# Editing a nanobody against a DUF2442 domain-containing protein

One arginine stood apart in this site on the DUF2442 domain-containing protein from Chlorobiaceae: it sat in a helix, whereas the rest of the site lay in strands and loops. All structures and binding effects described here were inferred by computation rather than observed in experiments.

Target sequence: MKHQFIRVLAVDILDGFSLRVHFDNGTVRKINLEPILYGELYEPLRNHDFFRQVTVDEEVGTIVWPNGADFDPDLLYAWDEHIDAFAAQMHKVEQSQDR

Starting nanobody (VHH): EVQLVESGGGLVQAGGSLRLFCAASGFTSSNGIMAWLRQAPGKRREWVADIDSDGDTLYADSVKDRFTISRDNAKNTVSLQMNSLKPEDTAIYFCARINELSQGGDMFNEGRFDYWGQGTQVTVSS

Computed backbone of the complex, before any changes:
Amino acid sequence: MKHQFIRVLAVDILDGFSLRVHFDNGTVRKINLEPILYGELYEPLRNHDFFRQVTVDEEVGTIVWPNGADFDPDLLYAWDEHIDAFAAQMHKVEQSQDR
Amino acid sequence: EVQLVESGGGLVQAGGSLRLFCAASGFTSSNGIMAWLRQAPGKRREWVADIDSDGDTLYADSVKDRFTISRDNAKNTVSLQMNSLKPEDTAIYFCARINELSQGGDMFNEGRFDYWGQGTQVTVSS
């Protein structure tokens, strides 16, 4: 398995729960986070005022929210390849917490 | 010396179409992200659509499937085709350039853009 060293340089906050992420290799990705906003760490991002507080952590090279929620840059870069599996995993977390 | 000049606005009936044009000078518009924004009376400017250097487009949910942004590199222009217009589309429409020196930002925030046109009025009557 080949690892990529990729870093987020900038993030644009779009409408809904979508971001446009700019990477250090010049690639740009549109990422809709809504399907994965479950659980103690990520569900707070459903508050739009909080969602808009995302920043780029230059030391880690990824996006982060004030509560410590973040994402692996490789996951953001390959979002289309992984979203279905990630959303399914987060759905399991929500079902186990839903009581 | 960077200039953005919008044109093509006007009065149109609901359900109608208009095509806006943005003429860029002092830079090559295909080297970055160019955007259309709009400002309705009494409201903040809002992002409508943009097109990046690869030609990939993004749209606000309120205009998706009705508006199409495109670029003509030979003329250094960006266009916005607006179909199925509604009264709520009434606004001054601005062409803007993304500030590439920033780390990003809220596309609904004016600070994300470093140059703006003067705007063109679109009025949609019922």

Each mutant was made from the template, meaning the best design so far, and compared with it. Target residues are labelled as such, and all others belong to the nanobody, whose binding loops are CDR1, CDR2 and CDR3.

## Q103M

In the Q103M mutant, the predicted interaction with the target was weakened. The edit exchanged a polar CDR3 amide for a hydrophobic thioether. Neither design could be placed reliably on the target, so no contact explained the difference.

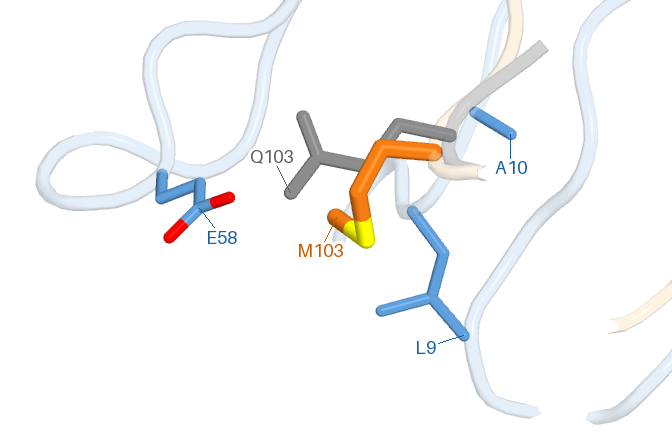
Q103M near target L9, A10 and E58, with the old side chain in gray, the new one in orange and target residues in blue. Each close-up shows one of several predicted models, with close polar atoms joined by dashes; the description keeps to bonds found in a majority of the models.

## G104D

The computed effect of G104D on affinity was detrimental. Aspartate added charge and restricted a flexible point in CDR3, but the binding geometry remained uncertain, leaving the cause open. The starting design stayed the template.

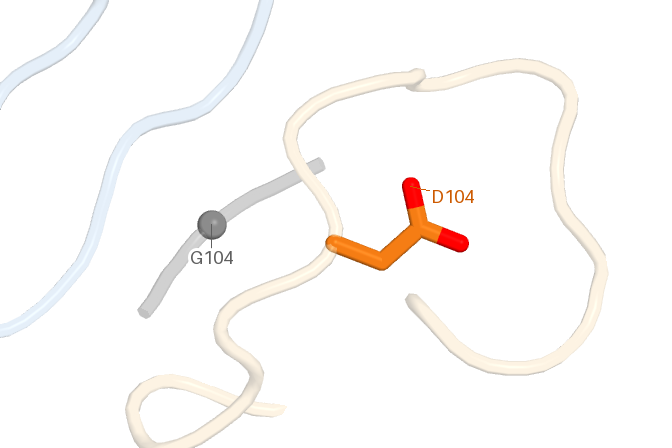
G104D, with the old binder laid onto the new pose and no target residue close enough to draw.

## I33W and D52I

Together, I33W and D52I improved predicted affinity for the target. A credible binding pose emerged, with W33 in CDR1 resting against target H22 and I52 in CDR2 against target V28.

Tryptophan offers a histidine ring a broad, flat partner, and isoleucine suits a valine better than a charged aspartate does. Either match could have helped, since neither edit was tested alone. Both entered the template.

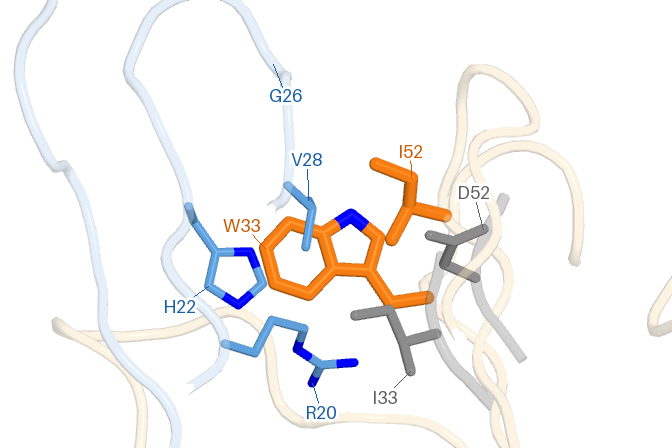
I33W and D52I with target R20, H22, G26 and V28.

## R112E

Predicted affinity following R112E turned out far lower. R112 in CDR3 had formed a salt bridge with target D12, and the mutant had no dependable pose. Reversing the charge probably turned an attraction into a repulsion.

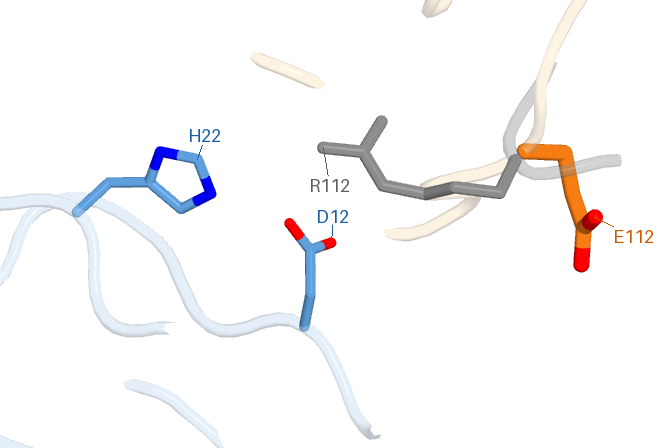
R112E laid onto the template's pose, with target D12 and H22.

## G104Y and D106A

In the mutant carrying G104Y and D106A, the modelled interaction was greatly weakened. In the template's CDR3, G104 had grazed target A10, V11 and D12, while D106 lay against target I13 and formed a salt bridge with target R52.

The mutant could not be positioned with confidence. Tyrosine may have crowded the target strand, and alanine could not pair with an arginine, but this mutant did not separate the two effects.

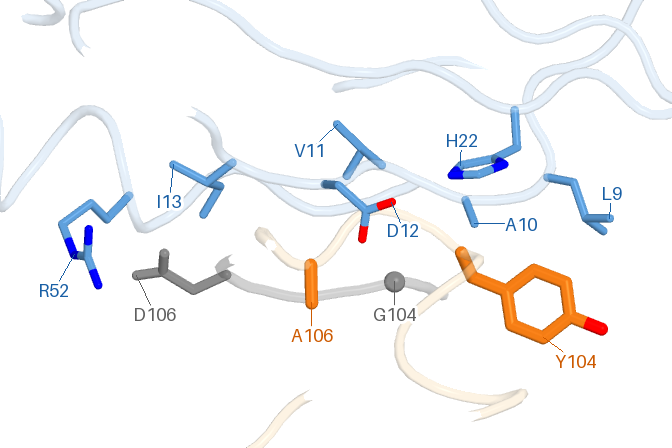
G104Y and D106A laid onto the template's pose, with target residues including A10, V11, D12, I13 and R52.

## Y59P and G105S

The predicted effect of Y59P with G105S was strongly detrimental. Y59 in CDR2 had only brushed target K30. G105 in CDR3 had made backbone-to-backbone hydrogen bonds with target V11 and I13, and its backbone also bonded to target D12.

No reliable pose remained. Proline could have distorted CDR2, serine could have disturbed the backbone pairing, or both could have contributed.

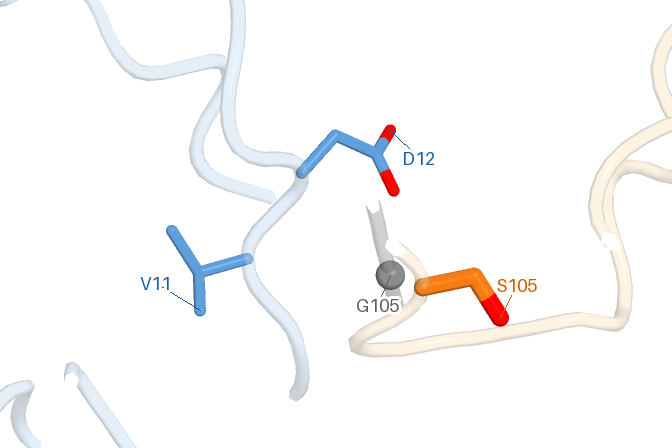
The G105S edit of this pair, with target V11 and D12.

## F113Y

F113Y greatly improved predicted affinity for the target and was carried into the template. Neither phenylalanine nor tyrosine at this CDR3 position kept a steady contact with the target, so the contacts did not explain the gain. The added hydroxyl might have steadied the loop's own conformation.

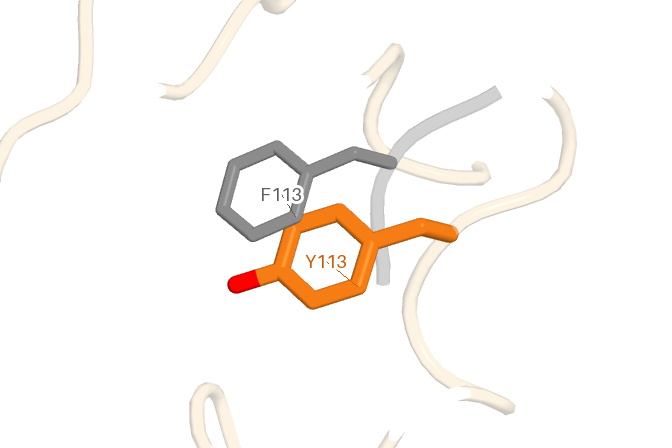
F113Y, with no target residue close enough to draw.

## R112L

Computed affinity following R112L was much lower. Leucine could not keep the salt bridge to target D12, and the binding geometry became uncertain. Unlike glutamate, it introduced no repelling charge, which suggested that losing the arginine was costly in itself.

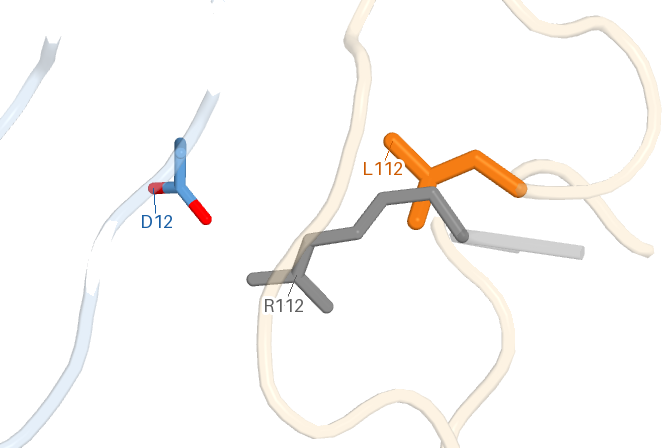
R112L with target D12.

## D106M

In the D106M mutant, the predicted interaction was severely weakened. Methionine might in principle have replaced aspartate's packing against target I13, but it had no charge to offer target R52. No trustworthy pose was found, consistent with a need for that salt bridge.

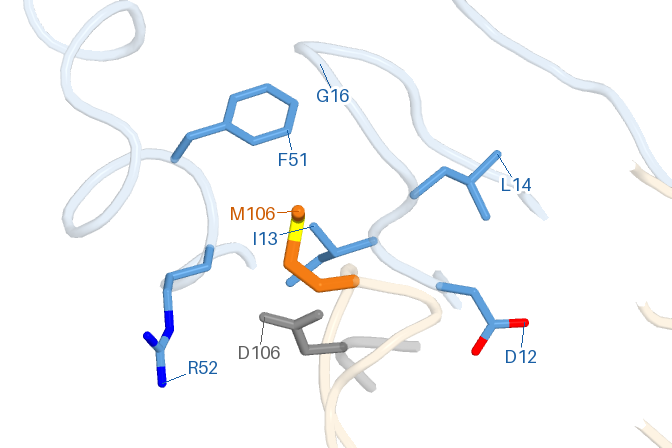
D106M laid onto the template's pose, with target residues including I13, F51 and R52.

## G105S

On its own, G105S had a strongly detrimental effect on computed affinity. The defined pose, with its backbone bonds to target V11, D12 and I13, gave way to an uncertain one. Serine thus did harm without Y59P. Glycine probably suited this spot because, lacking a side chain, it allows close approach and unusual backbone angles.

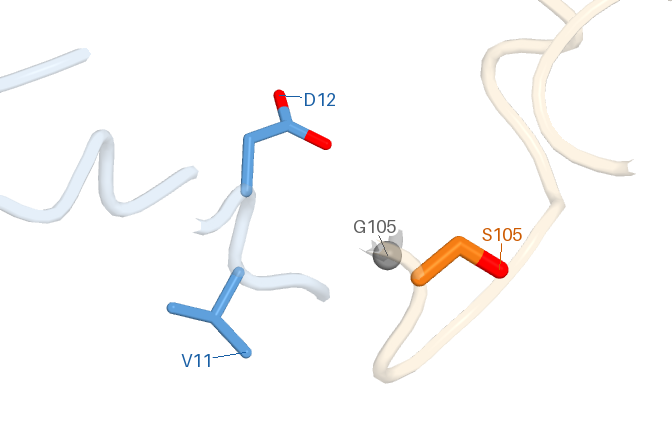
G105S with target V11 and D12.

## D106L

D106L sharply weakened predicted affinity for the target. Where aspartate had engaged target I13 and R52, leucine left the nanobody without a convincing placement. Leucine branches much as aspartate does but is nonpolar, so a similar shape apparently could not stand in for the carboxylate.

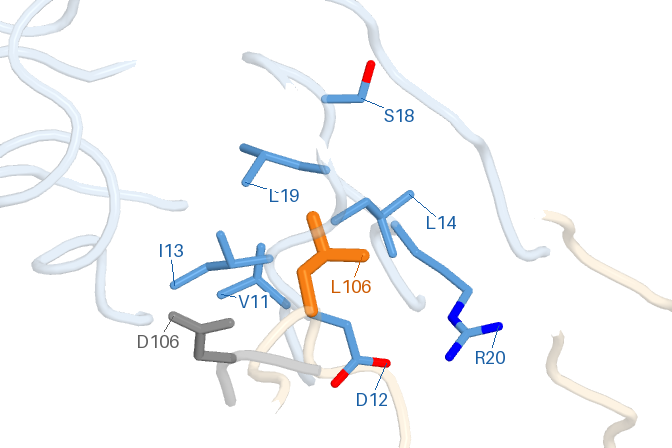
D106L laid onto the template's pose, with target residues including D12, I13 and L14.

## M107K

Modelled affinity following M107K turned out far lower. M107 in CDR3 had lain against target D12 while its backbone hydrogen-bonded to that of target I13. A lysine near an aspartate might look attractive, yet the mutant had no reliable pose. Stripping water from the new charge may have cost more than any pairing returned.

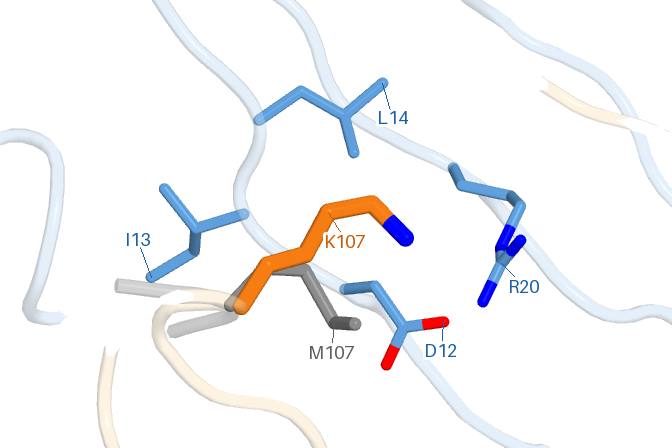
M107K with target D12, I13, L14 and R20.

## G104L

In the G104L mutant, the computed interaction was greatly weakened. Glycine had skimmed target A10, V11 and D12, whereas leucine reached target V54. Meanwhile, neighboring G105 lost its backbone hydrogen bond to target D12. The new hydrophobic contact seemed to come at the expense of the loop's fit along the strand.

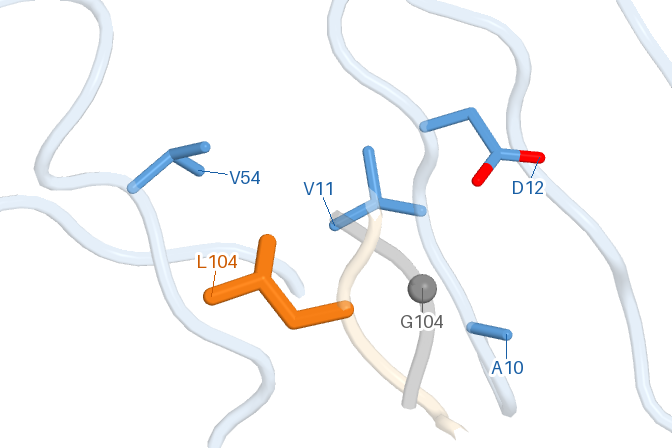
G104L with target A10, V11, D12 and V54.

## M107R

The expected effect of M107R on affinity was strongly detrimental. Methionine's contacts with target D12 and I13 gave way to an unresolved binding geometry. Arginine repeated the result with lysine, suggesting that a long, flexible side chain was unsuitable here if it carried a positive charge.

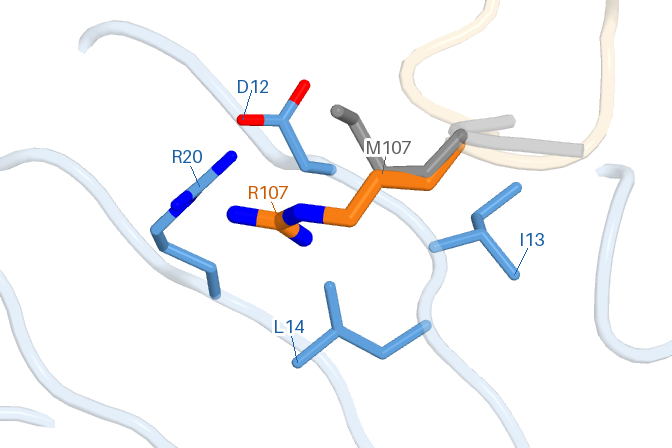
M107R laid onto the template's pose, with target D12, I13, L14 and R20.

## L58D

L58D improved predicted affinity for the target and joined the template. L58 in CDR2 had rested against target L14, R20 and K30. Aspartate kept the packing with target L14 and K30 and added salt bridges to target R20 and K30.

Nearby, T57 gained a backbone hydrogen bond to target K30, and framework D61 came against target D15. The benefit plausibly arose from giving a basic patch the opposite charge that leucine lacked.

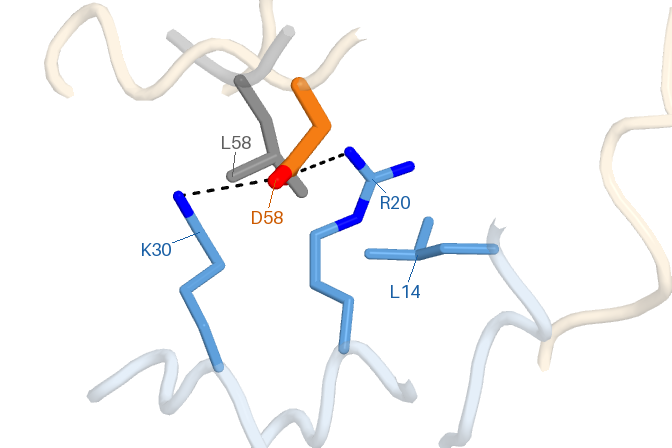
L58D with target L14, R20 and K30.

## D106A

Predicted affinity following D106A alone was far lower. Alanine removed the carboxylate that had paired with target R52 and shortened the side chain beside target I13, leaving no dependable pose. Small and large nonpolar replacements had now fared alike, pointing to charge as the likely requirement.

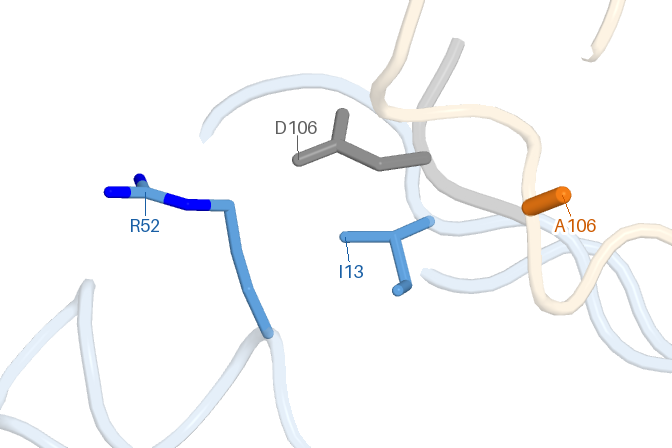
D106A laid onto the template's pose, with target I13 and R52.

## Q103G

In the Q103G mutant, the predicted strength of the interaction was roughly preserved. Q103 had paired its backbone with target V11, lain against target V56 and E58, and hydrogen-bonded to the latter. Glycine made only glancing contact with target L9, A10 and V11. The contacts did not explain why this loss cost so little, and the template kept Q103.

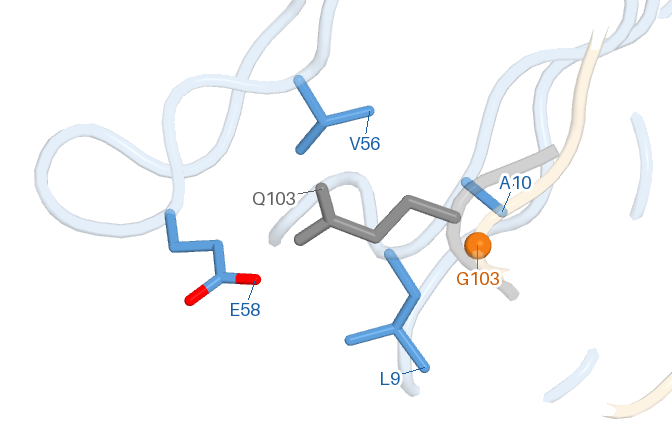
Q103G with target L9, A10, V56 and E58.

## T57V

T57V had essentially no expected effect on affinity. Threonine's backbone hydrogen bond to target K30 dwindled to a light touch with valine. The two side chains have similar branched shapes, and neither the hydroxyl nor that bond appeared essential. T57 stayed in the template.

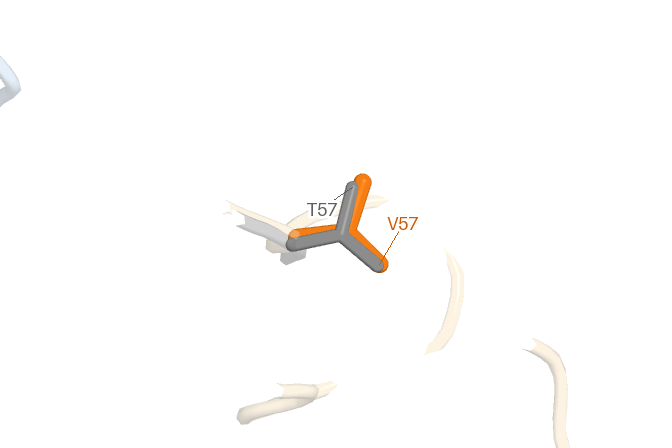
T57V, with no target residue close enough to draw.

## Q103H and G105A

Q103H with G105A greatly weakened predicted affinity for the target. Histidine lost glutamine's contacts with target V11, V56 and E58 and merely grazed target A10. A105 kept the backbone bonds to target V11 and I13 but lost the one to target D12.

The tolerance of Q103G and the cost of G105S made alanine the likelier cause, although neither edit of this pair was tested alone.

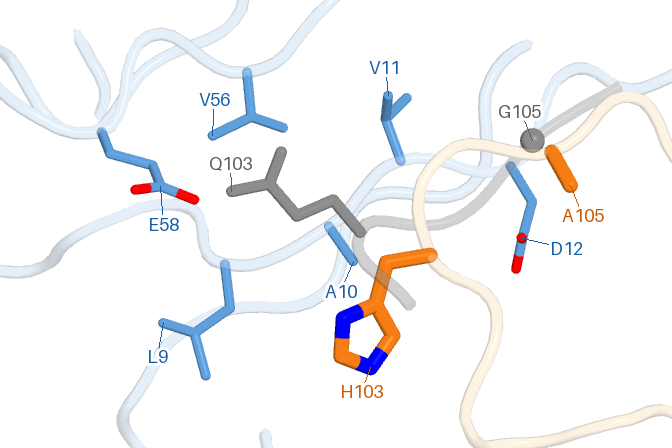
Q103H and G105A with target L9, A10, V11, D12, V56 and E58.

## The design carrying I33W, D52I, L58D and F113Y

The best design overall was the template established by L58D. It had a confidently modelled interface and was predicted to bind far better than the start.

Final sequence: EVQLVESGGGLVQAGGSLRLFCAASGFTSSNGWMAWLRQAPGKRREWVADIISDGDTDYADSVKDRFTISRDNAKNTVSLQMNSLKPEDTAIYFCARINELSQGGDMFNEGRYDYWGQGTQVTVSS

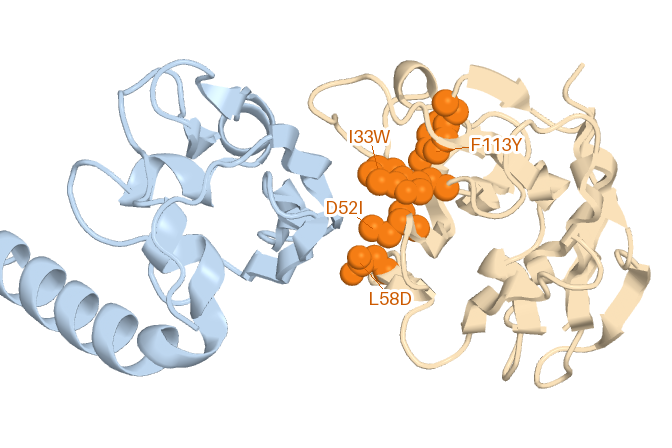
The whole final complex, with the target in pale blue, the binder in pale orange and side chains that differ from the start as orange spheres.

## What this target wants from a binder

The predictions favored a CDR3 whose backbone paired with the target strand from V11 to I13, with glycine at 104 and 105 and an uncharged methionine at 107. Around that pairing they favored complementary charges: D106 for target R52, R112 for target D12, and D58 for target R20 and K30.

They also favored aromatic W33 against target H22 together with aliphatic I52 against target R20 and V28, and tyrosine over phenylalanine at 113 despite its lack of steady target contact. W47, D50 and F108 met target L14, R20 and D15 respectively, and D61 touched target D15 despite their like charges, but none of these positions was varied.

There was some latitude for valine at 57 and glycine at 103. The changes to avoid, according to the predictions, were added bulk at 104 or 105, a nonpolar residue at 106, a positive charge at 107 and loss of the arginine at 112.